# A nanobody against an EthD family reductase

Let's begin with the surface the nanobody covered on its target, an EthD family reductase from Pseudonocardia. It was a helical patch of mostly hydrophobic side chains with a few charges, bordered by loops and strands. Every structure and binding outcome you will meet came from a computer prediction, not an experiment.

Target sequence: MYLLTATYAHPDDPERFLAHFRDVHSPIVRRFPGLRHLSWSRCETADGTPPPDHLIARVGFADRESALAALASPAGKEAVDDLALFAGAGVRIDLGEEVVEL

Starting nanobody: QVQLVESGGGLVRPGGSLRLSCAASGSDLDILLMGWYRQAPGKQRELVARIFLTFSEDYADSVKGRFTISRDNAKNAVYLQMNSLKPEDTAVYYCNAKLSRNLKPDYWGQGTQVTVSS

The predicted pose of the binder on its target:
Amino acid sequence: MYLLTATYAHPDDPERFLAHFRDVHSPIVRRFPGLRHLSWSRCETADGTPPPDHLIARVGFADRESALAALASPAGKEAVDDLALFAGAGVRIDLGEEVVEL
Amino acid sequence: QVQLVESGGGLVRPGGSLRLSCAASGSDLDILLMGWYRQAPGKQRELVARIFLTFSEDYADSVKGRFTISRDNAKNAVYLQMNSLKPEDTAVYYCNAKLSRNLKPDYWGQGTQVTVSS
Repeated sequence: MYLLTATYAHPDDPERFLAHFRDVHSPIVRRFPGLRHLSWSRCETADGTPPPDHLIARVGFADRESALAALASPAGKEAVDDLALFAGAGVRIDLGEEVVEL
Repeated sequence: QVQLVESGGGLVRPGGSLRLSCAASGSDLDILLMGWYRQAPGKQRELVARIFLTFSEDYADSVKGRFTISRDNAKNAVYLQMNSLKPEDTAVYYCNAKLSRNLKPDYWGQGTQVTVSS
């Protein structure tokens, strides 16, 4: 798979962030053409100290072309516009091929 | 602190072409969105074209097929190639950016005047 990984900084209001992410942002992403995988995790540390980031989402496609087409779609443009409504503290977007070892 | 500097505006006849440039400078330039807005007298500022990261382009309907946005990530610069210019394209054109590290503020250039007139 080809992954778009979104890494979100710590928001001012974590509960509002999560509610918006679940109820608004994730549903927009679910409408991406060619979507094959969508998962996310809240970040933690082994010792319970604050992690450097808040949440990481993974959005999977068949290949690079499919990922770029999804971002160019109406749903992709909606997702980009939506980022400012809940991810004001920051987001880093990384693209790459997933190499599956197991 | 981020600064955006536009260039390339001017006076051109209908049907002509211009190329606008915008260079970003400052520390920690991890740019998420970069693009061009325009404002004609008495009108609200409107999106002309933007690029998400380096590859997802979005255009206003009124400029599709005539304008092309491109980004040079190494130079932190964005360009707007404007072809087949019309009098209704006359406006001040503003460069805009949003950074990955903080999406709350928009960064704006000073603007560059584009005038399309006989």

Numbering runs sequentially along each chain, without an antibody scheme. Each variant was built on the best design so far, the current lead, and compared with it. Replaced residues always belong to the binder, and their contact partners to the target.

## 1. L33I, F52M, S56L and R101S

Leu33 in CDR1 and Phe52 in CDR2 rested on the target's Val80. Ser56 in CDR2 hydrogen-bonded to the backbone of Leu71, and Arg101 in CDR3 grazed Ala89 and Gly90.

With these replacements, the binder was predicted to bind more readily, and it became the current lead.

Ile33 and Ser101 kept their predecessors' contacts. Met52 added Lys77, while Leu56 traded the hydrogen bond for packing against Leu71 and Ala72. The binder's Leu53 moved from Ile93 to Leu71 and Val80, and its Phe55 left Leu95. Fuller hydrophobic coverage of the helical patch probably helped, though no single replacement could take the credit.

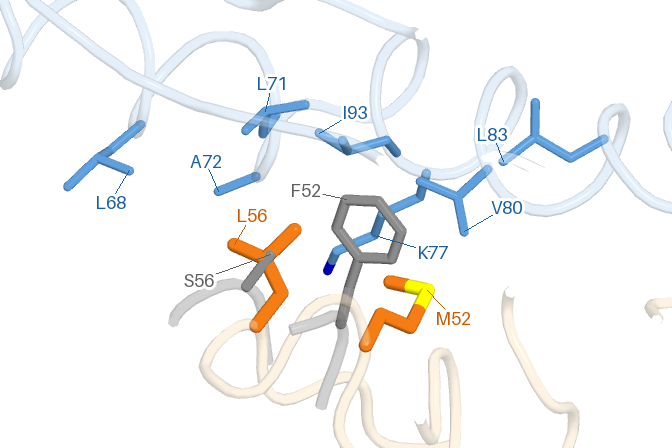
F52M and S56L near the target's Leu71, Ala72, Lys77 and Val80, with old side chains gray, new ones orange and target residues blue. Throughout, dashed lines are the polar contacts of just the one model drawn; a bond that most other predictions lack is treated as absent in the text.

## 2. I33Y and R50Q

Ile33 sat against Val80, and Arg50 in CDR2 formed a salt bridge with Asp81.

Predicted affinity fell sharply.

The model could not place this variant confidently. Glutamine lacks the charge for that salt bridge, and tyrosine may have crowded Val80; either could have mattered.

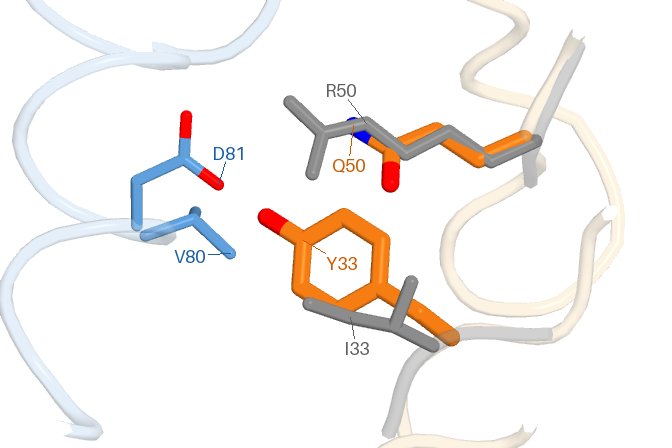
I33Y and R50Q overlaid on the earlier pose, beside the target's Val80 and Asp81.

## 3. M52F and D58T

Met52 touched Lys77 and Val80, while Asp58 in CDR2 lay against Lys77 and paired with its charge.

All told, this variant was expected to bind far more weakly.

Phe52 contacted Val80 and Ile93, Thr58 only brushed Lys77, and the binder's Leu53 lost Leu71 and Val80. Giving up both a salt bridge and nearby packing was the likely cost.

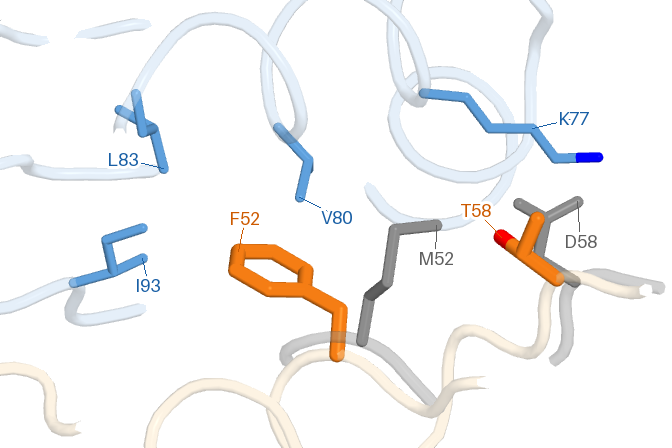
M52F and D58T with the target's Lys77, Val80, Leu83 and Ile93.

## 4. L56I and S101T

Leu56 lay against Leu71 and Ala72, and Ser101 skimmed Ala89 and Gly90.

Once both replacements were introduced, predicted binding improved, and this variant became the current lead.

Ile56 reached Lys77 as well, and the binder's Leu32 gained Val80. Thr101 remained peripheral. Isoleucine branches closer to the backbone than leucine and perhaps fitted better, although the two changes were not separated.

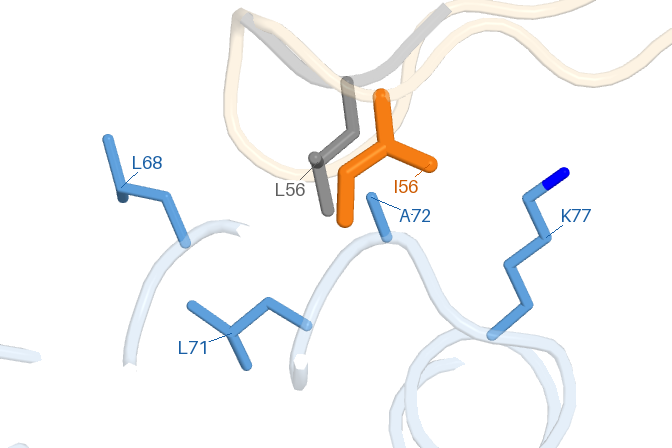
L56I among the target's Leu68, Leu71, Ala72 and Lys77.

## 5. L32I and L53A

Leu32 in CDR1 touched Val80 and Leu83, while Leu53 in CDR2 covered Leu71 and Val80.

Per the model, binding moved steeply downward from the current lead.

No reliable pose emerged. Alanine was probably too short to span Leu71 and Val80, and isoleucine's different shape may have added to the loss.

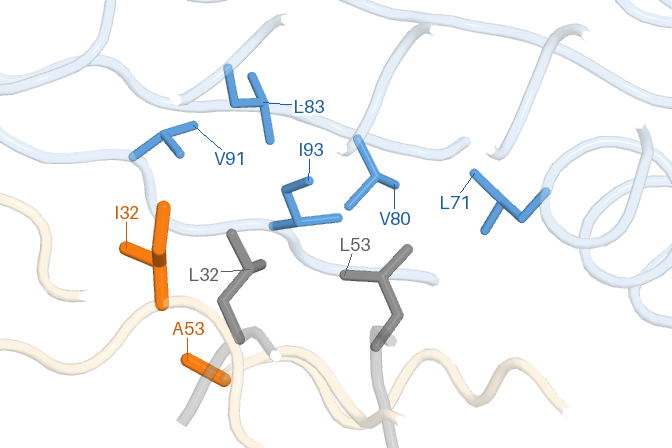
L32I and L53A near the target's Leu71, Val80 and Leu83.

## 6. M52F, T54P, I56S and T101R

Met52 contacted Lys77 and Val80, and Ile56 contacted Leu71, Ala72 and Lys77. Thr54 in CDR2 had no lasting partner, and Thr101 grazed Ala89 and Gly90.

The binder was now predicted to bind much less readily.

Its pose shifted. Phe52 landed on Leu71, Ala72 and Lys77, Pro54 met Leu68, Ser56 kept only Ala72, and Arg101 brushed Arg92 and Ile93. The binder's Leu32 and Leu53 both left Val80, and Leu53 also left Leu71. The new contacts apparently could not compensate.

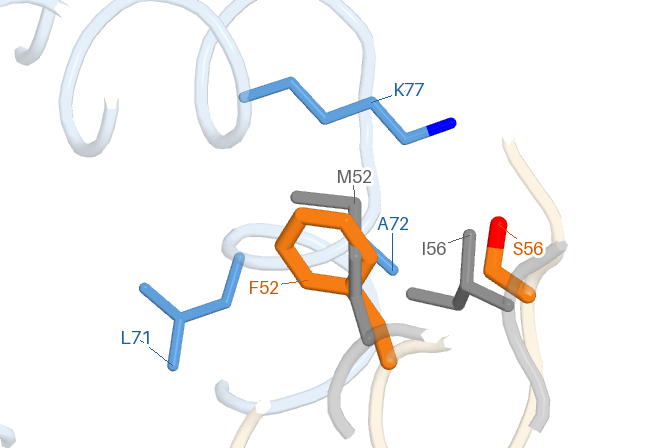
M52F and I56S by the target's Leu71, Ala72 and Lys77, with the old binder overlaid on the new pose.

## 7. L32N and L103F

Leu32 rested on Val80 and Leu83. Leu103 in CDR3 nestled against Leu83, Ala87 and Gly88, with a backbone hydrogen bond to Gly88.

Computed affinity was greatly reduced.

The binder's placement became uncertain. Asparagine brought a polar group to a greasy surface, and phenylalanine may have been too bulky beside the target's loop.

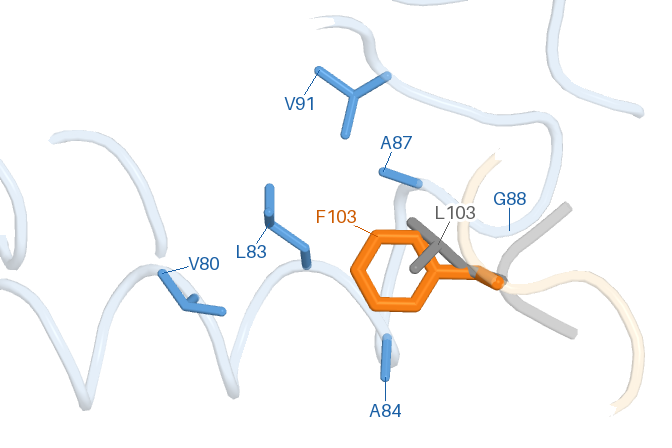
L103F near the target's Leu83, Ala84, Ala87 and Gly88.

## 8. I33F, M52F, I56L and T101R

Ile33 touched Val80, Met52 touched Lys77 and Val80, and Ile56 touched Leu71, Ala72 and Lys77. Thr101 skimmed Ala89 and Gly90.

Altogether, the variant was modelled as a far weaker binder.

Phe33, Leu56 and Arg101 kept the same partners, but Phe52 settled on Val80, Leu83 and Ile93. The binder's Leu32 lost Val80, and Leu53 again lost Leu71 and Val80. Notice that Leu53 lacked those contacts in every design with Phe52, suggesting that the rigid ring interfered where flexible methionine did not.

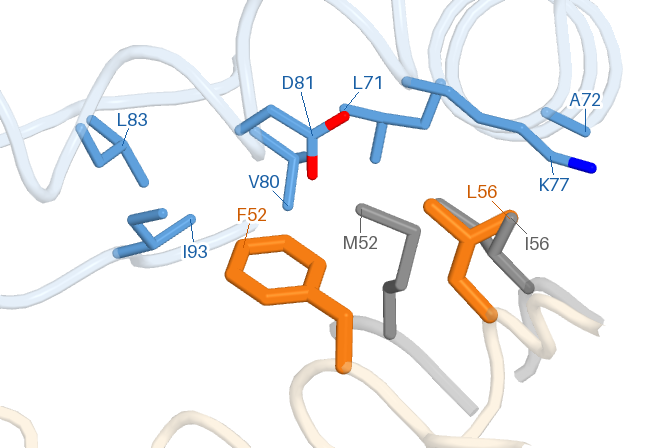
I56L and M52F with the target's Leu71, Lys77, Val80, Leu83 and Ile93.

## 9. L53I and L103V

Leu53 spanned Leu71 and Val80. Leu103 lay against Leu83, Ala87 and Gly88, keeping its backbone bond.

When these replacements went in, predicted binding weakened drastically.

The model offered no dependable pose. Both side chains stayed hydrophobic, so leucine's reach and shape probably mattered at one position or both.

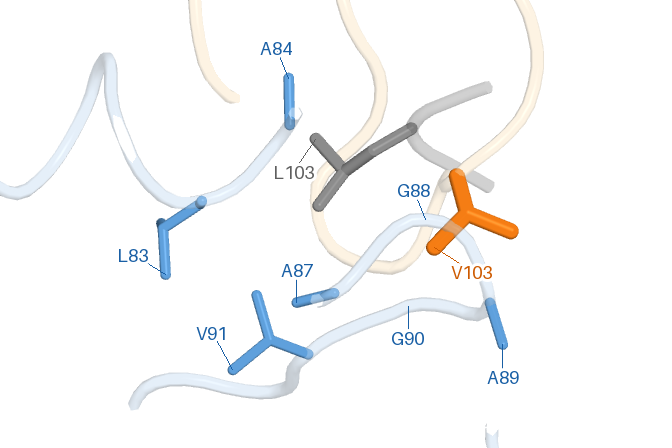
L103V overlaid on the earlier pose, near the target's Leu83, Ala87 and Gly88.

## 10. R50Y and L103Q

Arg50 paired with Asp81, and Leu103 occupied its place beside Leu83, Ala87 and Gly88.

By the model's estimate, binding dropped far below the current lead's.

There was no trustworthy structure to inspect. Tyrosine offered Asp81 no opposite charge, and glutamine's amide likely suited Leu83 poorly.

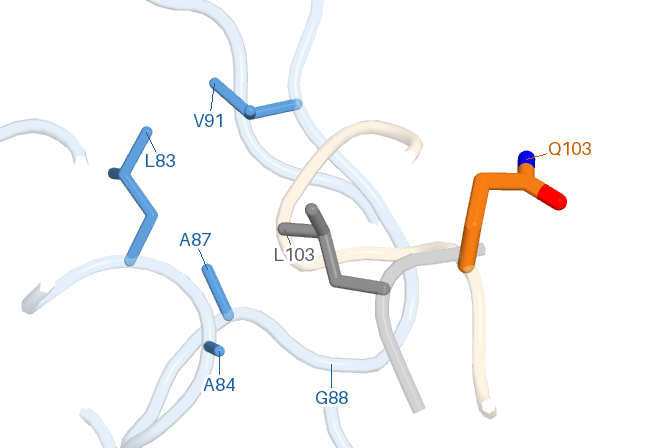
L103Q overlaid on the earlier pose, near the target's Leu83, Ala84 and Gly88.

## 11. I56A and T101R

Ile56 covered Leu71, Ala72 and Lys77, while Thr101 made glancing contact with Ala89 and Gly90.

This binder was expected to engage the target far less readily.

Its position was unresolved. Alanine presumably left the helical patch underfilled, though the returning arginine could also have contributed.

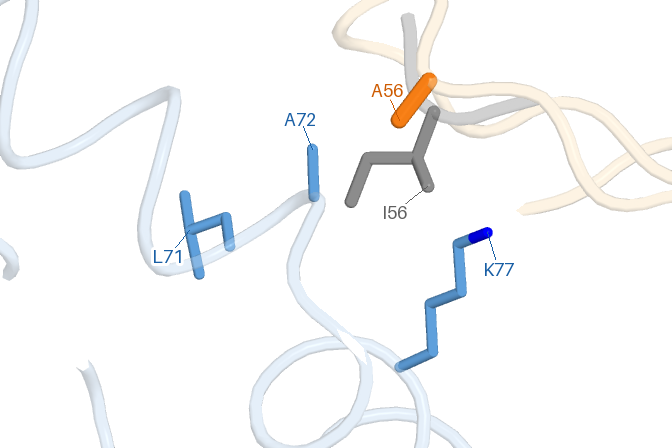
I56A overlaid on the earlier pose, beside the target's Leu71, Ala72 and Lys77.

## 12. D58Y and T101L

Asp58 formed its salt bridge with Lys77, and Thr101 lay at the edge of Ala89 and Gly90.

Modelled affinity declined steeply.

No convincing pose was found. Removing the charge opposite Lys77 was a plausible cause, but leucine's part remained unknown.

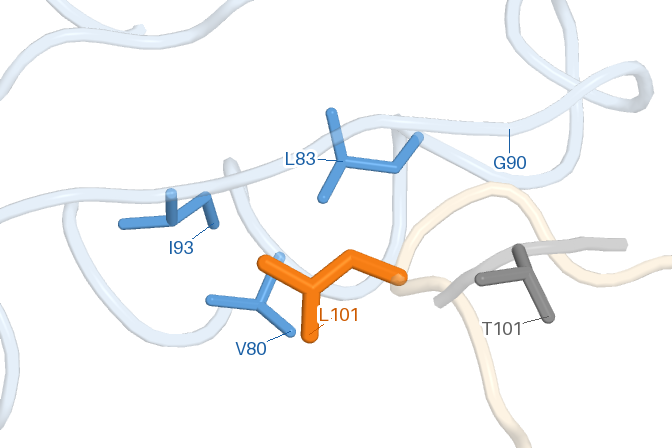
T101L overlaid on the earlier pose, with the target's Val80, Leu83, Gly90 and Ile93.

## 13. R50P and I56D

Arg50 was bridged to Asp81, and Ile56 rested on Leu71, Ala72 and Lys77.

Overall, the variant was predicted to bind much more weakly.

The model could not settle on a placement. Proline removed a charge and may have distorted the binder's strand, while aspartate put a charge against hydrophobic surface.

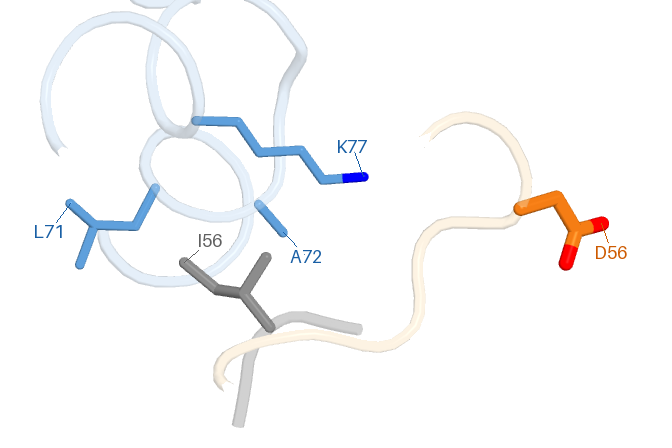
I56D overlaid on the earlier pose, facing the target's Leu71, Ala72 and Lys77.

## 14. T54D and P105V

Neither Thr54 in CDR2 nor Pro105 in CDR3 touched the target consistently.

With both introduced, computed binding improved, making this the current lead.

Asp54 and Val105 found no steady partners either, so the contacts did not explain the gain. An effect on loop shape was one possibility.

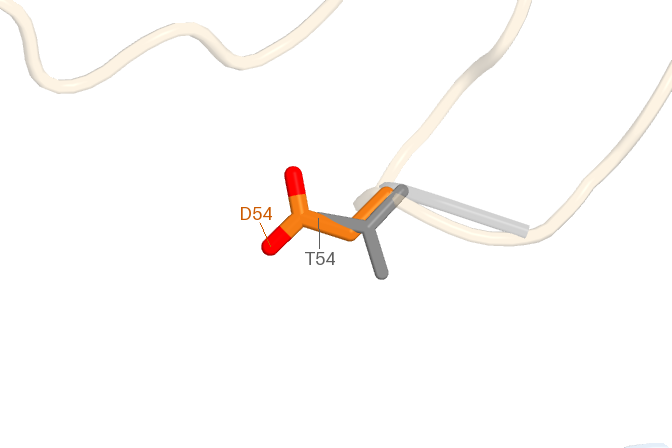
T54D, with no target residue close enough to be drawn.

## 15. F55G and K104N

Phe55 in CDR2 lay across Leu68 and Leu71. Lys104 in CDR3 formed a salt bridge with Asp12 and leaned on Gly88.

In the model, binding slid far below that of the current lead.

The pose was uncertain. Losing an aromatic ring and a charge probably loosened both ends of the interface.

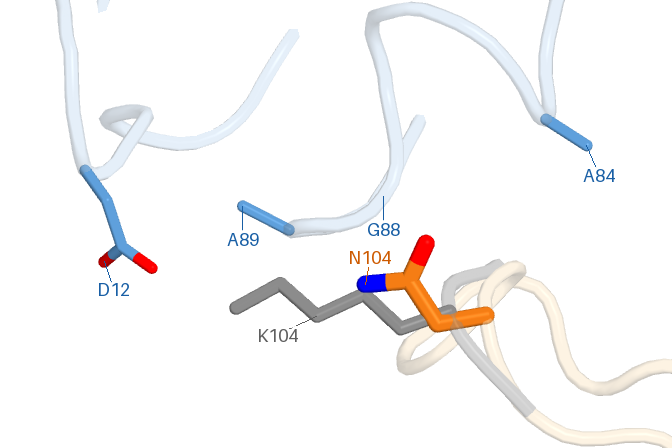
K104N near the target's Asp12, Ala84, Gly88 and Ala89.

## 16. L32R and D58Y

Leu32 touched Val80, and Asp58 paired with Lys77.

The resulting binder was predicted to bind much less readily.

Again, no firm pose emerged. Arginine likely suited Val80 poorly, and, as in every variant that replaced Asp58, Lys77 lost its opposite charge.

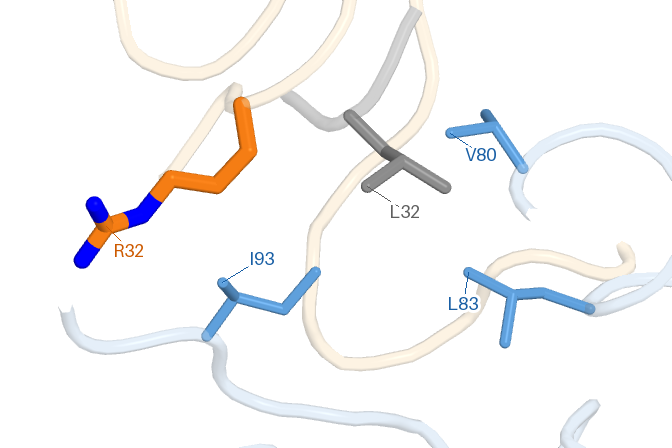
L32R near the target's Val80, Leu83 and Ile93.

## 17. F55N and I56L

Phe55 covered Leu68 and Leu71, next to Ile56 on Leu71, Ala72 and Lys77.

Expected affinity was much lower.

Asn55 merely brushed Arg64, and Leu56 kept only Leu71. The binder's Leu32 and Leu53 left Val80, Leu53 picked up Ile93, and Met52 left Lys77. Because leucine at 56 had served in an earlier lead, the missing ring seemed the likelier cause.

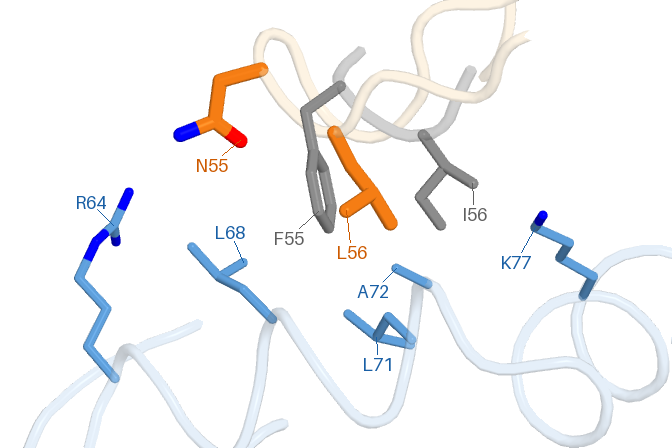
I56L and F55N with the target's Arg64, Leu68, Leu71, Ala72 and Lys77.

## What the target wanted

The best design overall was variant 14, carrying L33I, F52M, T54D, S56I, R101T and P105V. Its modelled interface was confident, and it was predicted to bind far better than the start.

Final nanobody: QVQLVESGGGLVRPGGSLRLSCAASGSDLDILIMGWYRQAPGKQRELVARIMLDFIEDYADSVKGRFTISRDNAKNAVYLQMNSLKPEDTAVYYCNAKLSTNLKVDYWGQGTQVTVSS

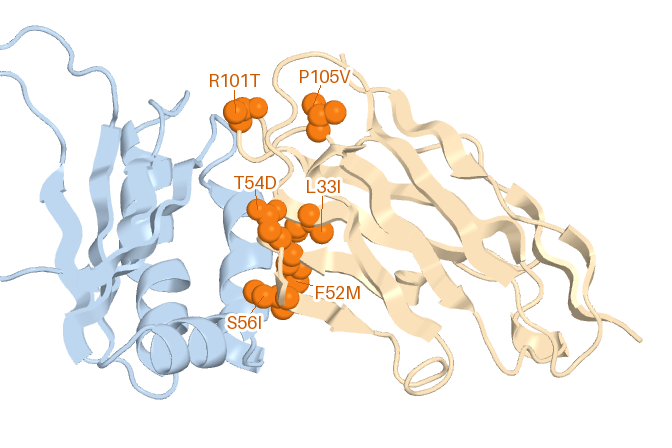
The final complex, target pale blue and binder pale orange, with side chains that differ from the start as orange spheres.

So what should you take away? The predictions favored close hydrophobic coverage of the helical patch. The binder's Leu32, Ile33, Met52 and Leu53 gathered around the target's Val80, while Phe55 and Ile56 covered Leu71 and its neighbors. The binder's Leu103 fitted against the target's Leu83, Ala84, Ala87 and Gly88.

They also favored keeping three salt bridges, from the binder's Arg50, Asp58 and Lys104 to the target's Asp81, Lys77 and Asp12, respectively. Hydrogen bonds involving the backbone linked the binder's Glu57, Ser100 and Leu103 to the target's Lys77, Val91 and Gly88.

The predictions disfavored removing those charges, putting small or polar side chains on the hydrophobic patch, placing rings at binder positions 33 or 52, and swapping the leucines at 32, 53 or 103, even for similar residues. Because replacements always came in groups, these preferences remained inferences about each position.